# An antibody Fv against an Acetobacteraceae UPF0033 protein

This site on a UPF0033 domain-containing protein from Acetobacteraceae posed a problem of mixed chemistry. Its strands carried nonpolar side chains beside charges of both signs, and its loops were largely polar. A binder had to cover the nonpolar surface without leaving buried polar groups unpaired.

Target: MNDALMPEQHNGTSATALDITAEKCPMTFVRTRLALDVLAPGGLLAVRLMGEEPHRNVSRSARALGHSIVADTPQPDGSVVLTIRKKEASPTPA

Starting Fv: VH: QVQLVQSGAEVKKPGASVKVSCKASGYTFTNYDMHWVRQAPGQGLEWMGYISLLFSDIKYNEKFKGKATMTSDTSASTAYMELSSLRSDDTAVYYCARSGVTELYLDYWGQGTTVTVSS VL: DIVMTQSPSTLSASVGDRVTITCKASQSVSKYLAWYQQKPGKAPKLLISDATSLQSGVPSRFSGSGSGTEFTLTISSLQPDDFATYFCQQYKSLPWTFGQGTKLEIK

Modelled complex:
Amino acid sequence: MNDALMPEQHNGTSATALDITAEKCPMTFVRTRLALDVLAPGGLLAVRLMGEEPHRNVSRSARALGHSIVADTPQPDGSVVLTIRKKEASPTPA
Amino acid sequence: QVQLVQSGAEVKKPGASVKVSCKASGYTFTNYDMHWVRQAPGQGLEWMGYISLLFSDIKYNEKFKGKATMTSDTSASTAYMELSSLRSDDTAVYYCARSGVTELYLDYWGQGTTVTVSS
Amino acid sequence: DIVMTQSPSTLSASVGDRVTITCKASQSVSKYLAWYQQKPGKAPKLLISDATSLQSGVPSRFSGSGSGTEFTLTISSLQPDDFATYFCQQYKSLPWTFGQGTKLEIK
Repeated sequence: MNDALMPEQHNGTSATALDITAEKCPMTFVRTRLALDVLAPGGLLAVRLMGEEPHRNVSRSARALGHSIVADTPQPDGSVVLTIRKKEASPTPA
Repeated sequence: QVQLVQSGAEVKKPGASVKVSCKASGYTFTNYDMHWVRQAPGQGLEWMGYISLLFSDIKYNEKFKGKATMTSDTSASTAYMELSSLRSDDTAVYYCARSGVTELYLDYWGQGTTVTVSS
Repeated sequence: DIVMTQSPSTLSASVGDRVTITCKASQSVSKYLAWYQQKPGKAPKLLISDATSLQSGVPSRFSGSGSGTEFTLTISSLQPDDFATYFCQQYKSLPWTFGQGTKLEIK
């Protein structure tokens, strides 16, 4: 994927975003998990968060669920935008 | 083709207000940030603030808090900036400019709106 | 606020010349620096992002270098279309700030 972070959608569909800068753990991951759960496989979620602990917790937890962190971008106000790609669907067992 | 088209020039008296519009096309308006930059006659560029359409928040340069109010109408793909209590030193060209939410440089600019405040 | 200082303020040059414009930041901005070109009566146009990355559609005679506090914009062989004012801008820390500009004139 060579596209810029949160690039133009192929058909003009809006990207999915979540701002948890005002949240505290564990609500930071709870809200992120809920957003990822409703996302289509391979879809992108941009999460804006504040602080070292939410950064580590959300990153670690998303990876533990099989999703990938495709970007981790510091912001000038001290927040971070994590871009998370929802895992593809698992192959169906025979 | 990304395009930002601003409203026309304004001439105002001191104490009045002005609202400048910036209509976006050629991209998904709600995936980007919209910035406002001013340029006084013969002067350099000064960043005023942005509205993030993706995250629905606003950051102002402290210098312009209370002077500028940034809003948007996502159904019209249009950003607005209102300047209040105009003074002669508010005379400038006002630009809208786009950035990504992580690519924070200003990649596309409107043509500018000249606001003249006659004393 | 991070102060961006450009030098020179005005530069006279001829078509074909190699031109260098310098931008200094009052504190480190890492790679988060852009260069813009502005012609009279027109909006600025992005040339270079992240200190060195050439924007699509910008001629390869433009290049950027530097990081931290010192940055340069170089035009390897000046063309008639390049006479304009050039601004650097940092986007490391709020508020975003621009250099005062360098006016590049025909000589």

The structures were modeled, so every binding effect below is a prediction. Binder residues are marked HC (heavy chain) or LC (light chain), and unmarked residues are the target's. Numbering is sequential along each chain. Each mutant was made from the best design so far, called the reference.

## CDR-H1 and the light-chain loops

In HC N31->A/HC Y32->A/LC K92->E/LC L94->V, the original asparagine hydrogen-bonded to the A15 backbone and the tyrosine to E8, while the lysine grazed P76 and the leucine rested on it. Compared with the reference, this mutant showed a large loss of predicted affinity. It could not be placed reliably on the target, and no single edit could be blamed.

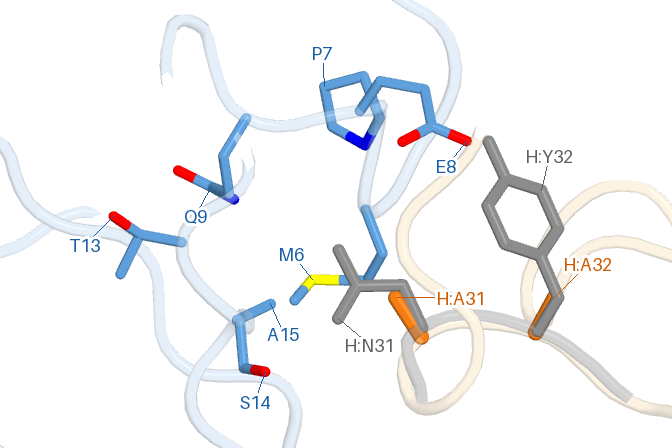
HC N31->A/HC Y32->A overlaid on the earlier pose near E8 and A15, with old side chains gray, new ones orange and target residues blue. In every panel, a dashed line is a polar contact in that particular model; a bond that most other predictions lack is treated as absent in the text.

HC Y32->H replaced the ring that lay against E8 and hydrogen-bonded to it. The mutant ended up binding about as well as before in the model. Histidine only grazed E8, and HC N31 lost its bond to A15, suggesting that neither contact was essential here.

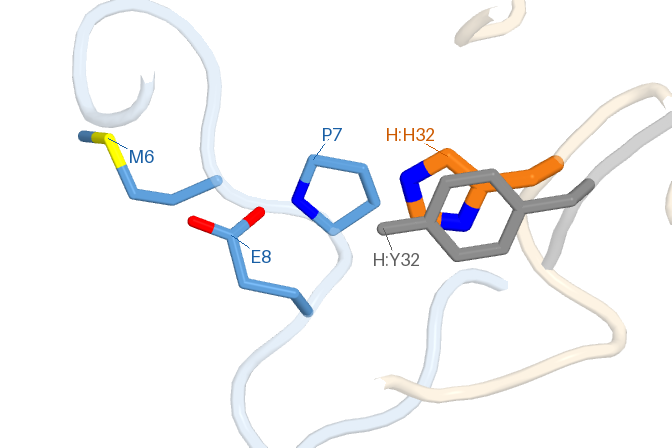
HC Y32->H beside M6, P7 and E8.

HC N31->Q lengthened the amide side chain that bonded to the A15 backbone. According to the prediction, this mutant bound better, and it became the reference. Glutamine kept that bond and added packing against S14. The extra reach probably outweighed the loss of contacts from HC T28 to G12 and HC L54 to A15, and of the HC Y32 hydrogen bond to E8.

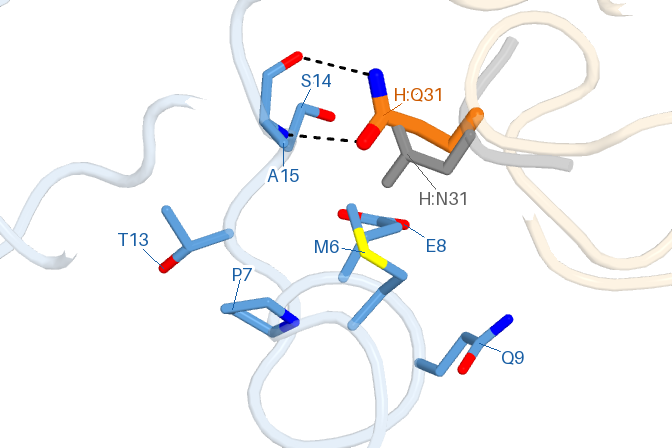
HC N31->Q beside Q9, S14 and A15.

LC S53->T altered a CDR-L2 residue with no lasting target contact. Predicted affinity was essentially unchanged from the reference. Threonine likewise made no lasting contact, which likely explained the result. Elsewhere, HC D57 came near the similarly charged D19.

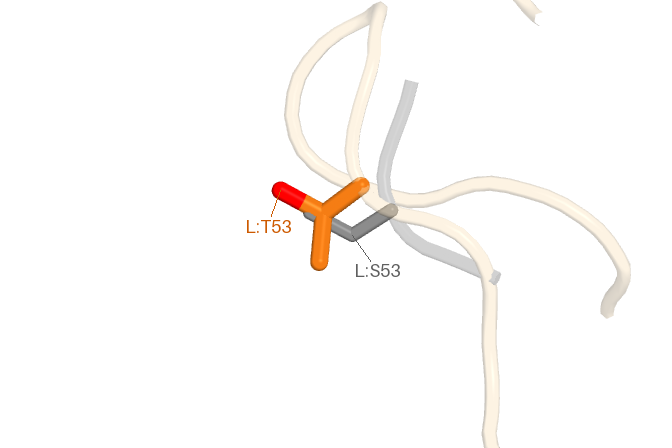
LC S53->T, with no target residue close enough to draw.

## The loops around P76 and Q9

HC D57->T/HC T102->I/HC L104->S/LC W96->H replaced an aspartate salt-bridged to R48, a threonine against M6, T73 and V81, and a leucine and tryptophan against P76. The mutant ended up binding far worse in the model, and its position on the target was uncertain. Removing nonpolar cover from P76 may have contributed, but the edits were not separated.

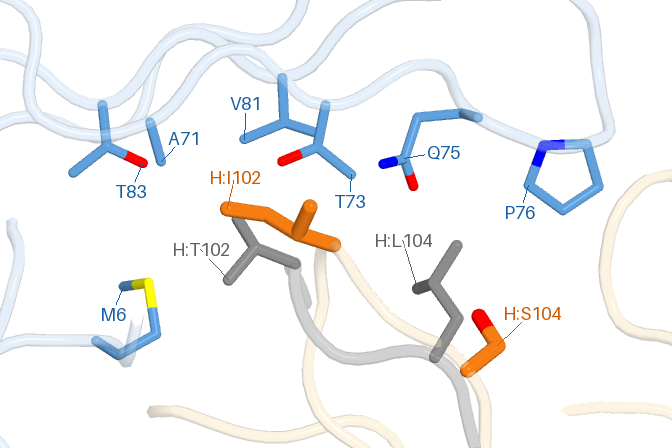
HC T102->I/HC L104->S overlaid on the earlier pose near T73, P76 and V81.

HC Y32->F removed the hydroxyl from a ring that now lay against Q9. The mutant was predicted to bind much like the reference. Phenylalanine settled against P7 instead, so the hydroxyl seemed dispensable at this stage.

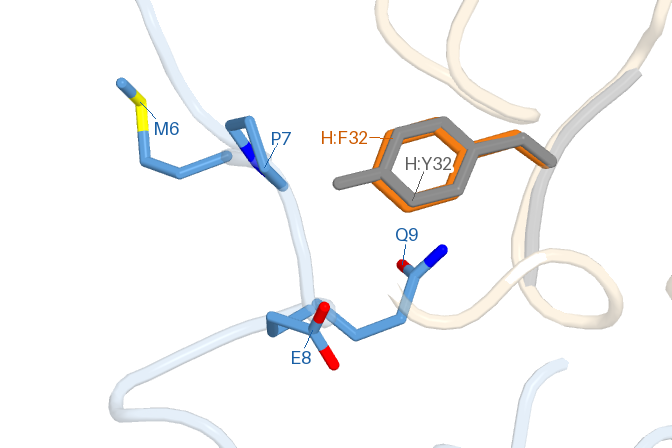
HC Y32->F beside P7, E8 and Q9.

LC S93->G removed a CDR-L3 side chain at the edge of P76. Relative to the reference, computed affinity hardly moved. Glycine brushed P76 just as lightly, suggesting that serine had added little.

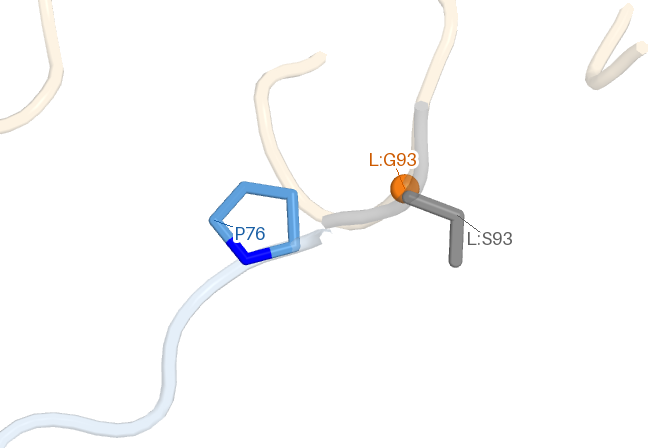
LC S93->G beside P76.

HC Y32->H was tried again, now alongside HC Q31 and with the tyrosine against Q9. Modeled binding ended up about the same as before. Histidine held no persistent contact, so this packing apparently mattered little in that reference.

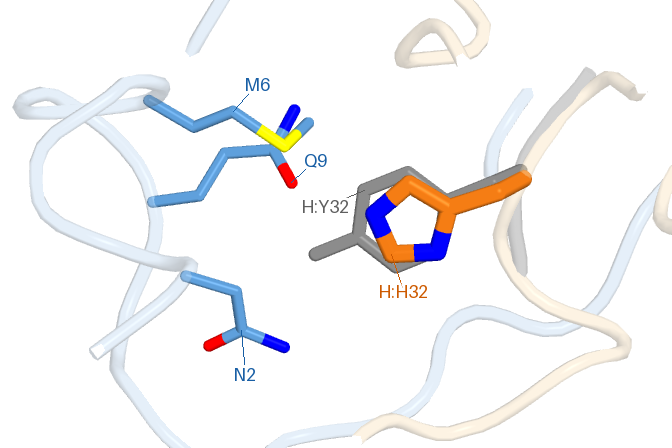
HC Y32->H with N2, M6 and Q9.

## CDR-H3 and the surrounding loops

HC E103->Y put an aromatic ring in place of a CDR-H3 acid that lay against L5. The prediction had this mutant binding better, and it became the reference. The pose shifted, tyrosine met Q9, and the backbones of HC V101 and HC T102 gained hydrogen bonds to Q9. HC T102 also traded packing against T73 for H10. The benefit probably came from this reseating of the loop.

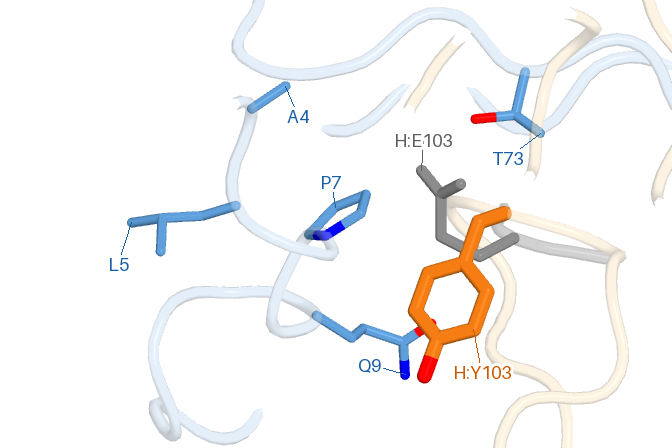
HC E103->Y with L5, Q9 and T73.

HC F55->I/HC Y103->W/LC K92->I/LC L94->F spanned three loops. The CDR-H2 phenylalanine had covered A17, A46, R48 and V81, the tyrosine touched Q9, the lysine grazed Q75 and P76, and the leucine held P76 and D77. Against the reference, the mutant lost predicted affinity. It sat in a different pose, with HC I55 on A15 and L44, HC W103 on the strand patch around A17 and R48, LC I92 grazing H10 and N11, and LC F94 along N11 to T13. The rearrangement obscured each edit's share.

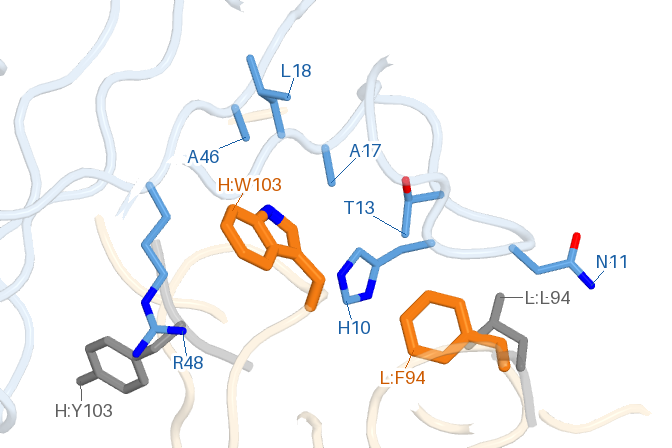
HC Y103->W/LC L94->F near N11, A17 and R48, with the old binder overlaid on the new pose.

LC L94->T changed a leucine that packed against P76 and D77 and shared a backbone hydrogen bond with P76. The mutant ended up with weaker predicted binding. Threonine kept both P76 contacts but lost D77, while HC T102 lost its Q9 bond and H10 packing. The larger, nonpolar leucine probably seated this edge better.

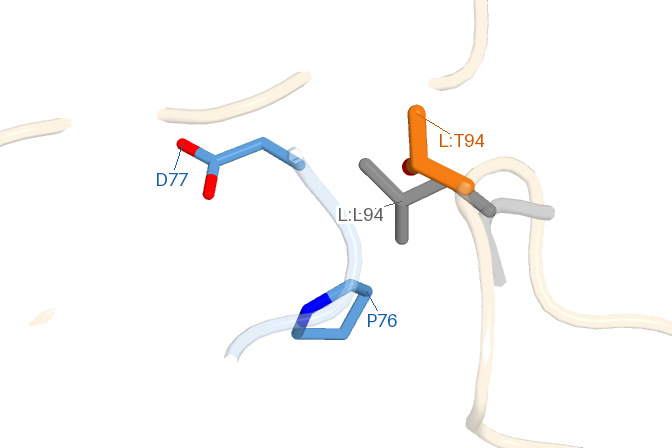
LC L94->T beside P76 and D77.

HC T102->R replaced a residue that touched Q9, H10 and A71 and bonded through its backbone to Q9 and T73. According to the prediction, binding was about level with the reference. In a shifted pose, arginine kept the T73 bond and lay against A71 and T83, perhaps offsetting the contacts lost around Q9.

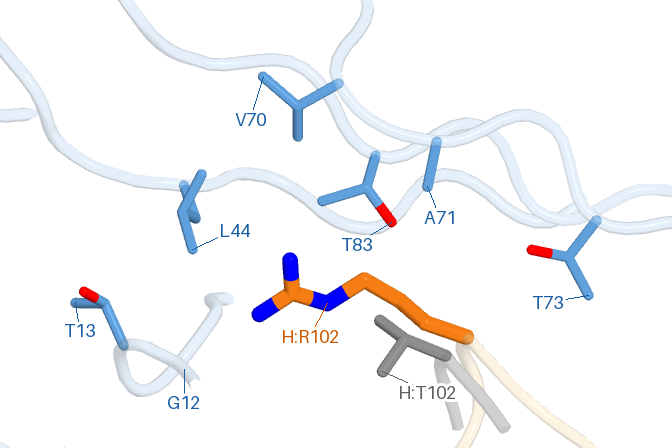
HC T102->R near A71, T73 and T83.

HC Y108->M exchanged a CDR-H3 ring resting on M6 for a flexible side chain. The mutant showed little change in computed affinity. Methionine only skimmed M6, suggesting that this contact was peripheral.

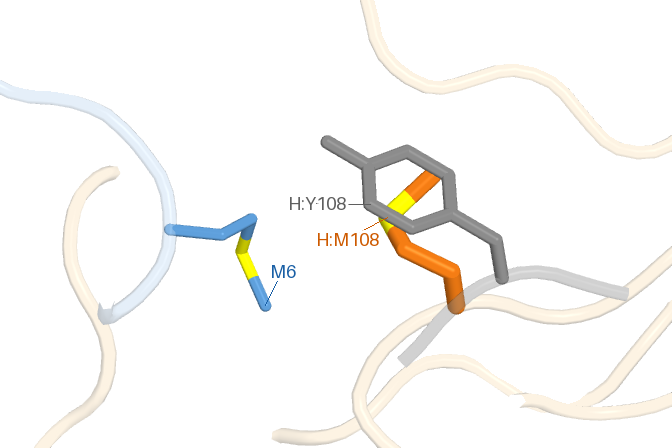
HC Y108->M beside M6.

HC Y103->G removed the side chain lying against Q9. Predicted binding ended up far worse. Glycine made no stable contact, the pose shifted, and HC Q31, HC Y32 and HC V101 all lost interactions with Q9. Lost bulk and added flexibility probably unsettled the loop and its neighbors.

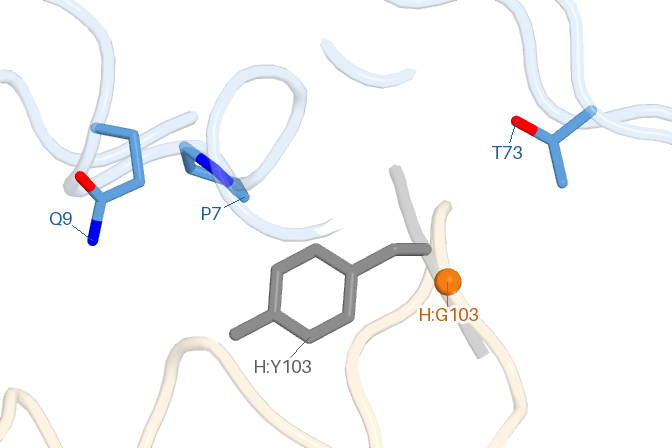
HC Y103->G with P7, Q9 and T73.

HC Y32->H was next made alongside HC Y103, with both tyrosines against Q9. The mutant was predicted to bind worse than the reference. Histidine again lacked a lasting contact, and HC V101, HC T102 and HC Y103 lost interactions with Q9. The previously tolerated edit may have become costly because HC Y32 now helped hold Q9 for CDR-H3.

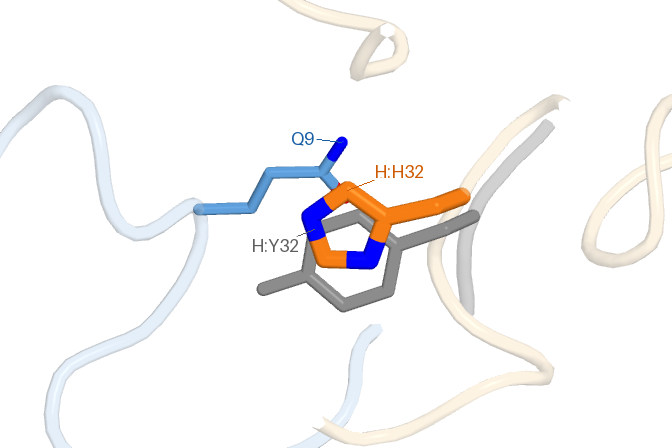
HC Y32->H near Q9.

## The strand face and its borders

HC D57->H replaced the CDR-H2 acid that formed a salt bridge with R48. The mutant gained predicted affinity and became the reference. Histidine lay against R48, and HC F55 extended its packing to L18 and V47. Broader packing, perhaps with less repulsion from D19, seemed to outweigh the lost salt bridge.

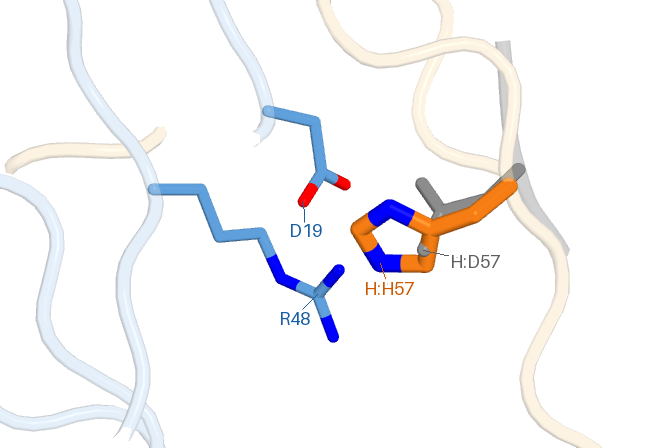
HC D57->H beside D19 and R48.

HC V101->T/HC T102->D/HC Y103->E/LC W96->L made CDR-H3 more polar and shrank a CDR-L3 side chain. In this reference, the valine backbone bonded to Q75, the threonine touched A71 and bonded through its backbone to T73, the tyrosine only grazed M6, and the tryptophan lay on P76. The mutant ended up binding better in the model and became the reference.

The pose shifted. HC T101 hydrogen-bonded to Q9 through side chain and backbone, and HC D102 bonded to H10 and lay against T73. Both backbones bonded to Q75. HC E103 merely brushed T73, LC L96 still covered P76, and HC Y32 gained a bond to the Q9 backbone, while HC L104 left Q75. The new polar contacts plausibly drove the gain, though no edit was isolated.

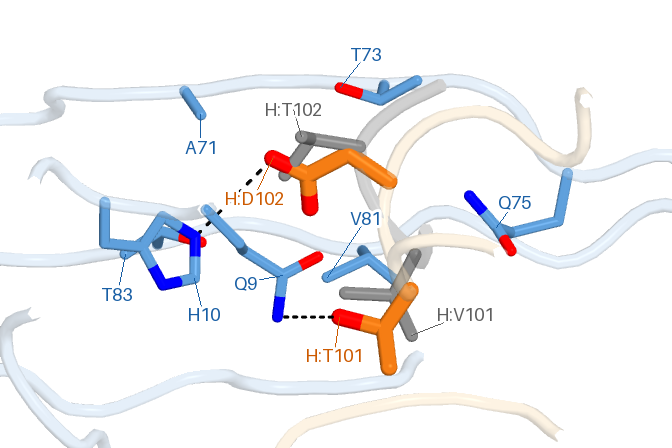
HC V101->T/HC T102->D near Q9, H10, T73 and Q75.

## The whole interface

That last mutant was the best overall, with far better predicted binding than the start. It carried HC N31->Q/HC D57->H/HC V101->T/HC T102->D/LC W96->L, and HC position 103 had returned to glutamate.

Final Fv: VH: QVQLVQSGAEVKKPGASVKVSCKASGYTFTQYDMHWVRQAPGQGLEWMGYISLLFSHIKYNEKFKGKATMTSDTSASTAYMELSSLRSDDTAVYYCARSGTDELYLDYWGQGTTVTVSS VL: DIVMTQSPSTLSASVGDRVTITCKASQSVSKYLAWYQQKPGKAPKLLISDATSLQSGVPSRFSGSGSGTEFTLTISSLQPDDFATYFCQQYKSLPLTFGQGTKLEIK

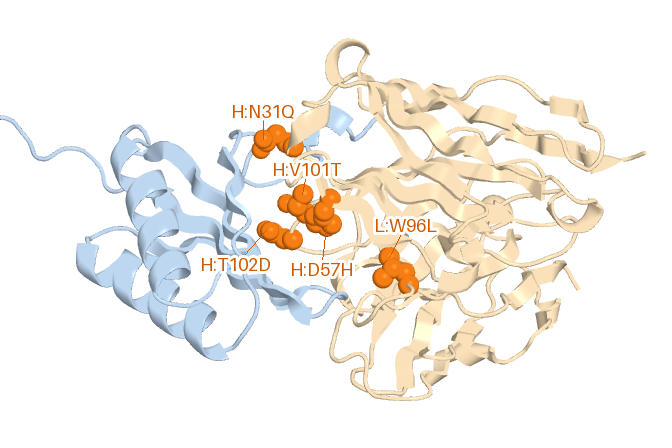
The final complex, with the target pale blue, the binder pale orange and side chains that differ from the start as orange spheres.

On the strands, the predictions favored nonpolar and aromatic cover: HC L54 on A17, HC F55 across A17, L18, A46 to R48 and V81, and histidine over aspartate at HC 57 beside R48. Along Q9 to A15, they favored hydrogen-bonding side chains, namely HC Q31, HC Y32 and the jointly introduced HC T101 and HC D102. Around P76, the preferred design placed leucines at HC 104, LC 94 and LC 96, with HC K59, never edited, pairing with D77.

The predictions argued against glycine at HC 103, threonine at LC 94, and histidine at HC 32 once CDR-H3 engaged Q9. They also strongly disfavored the combinations that included trimming HC 31 and HC 32 to alanine or making the cover over P76 polar.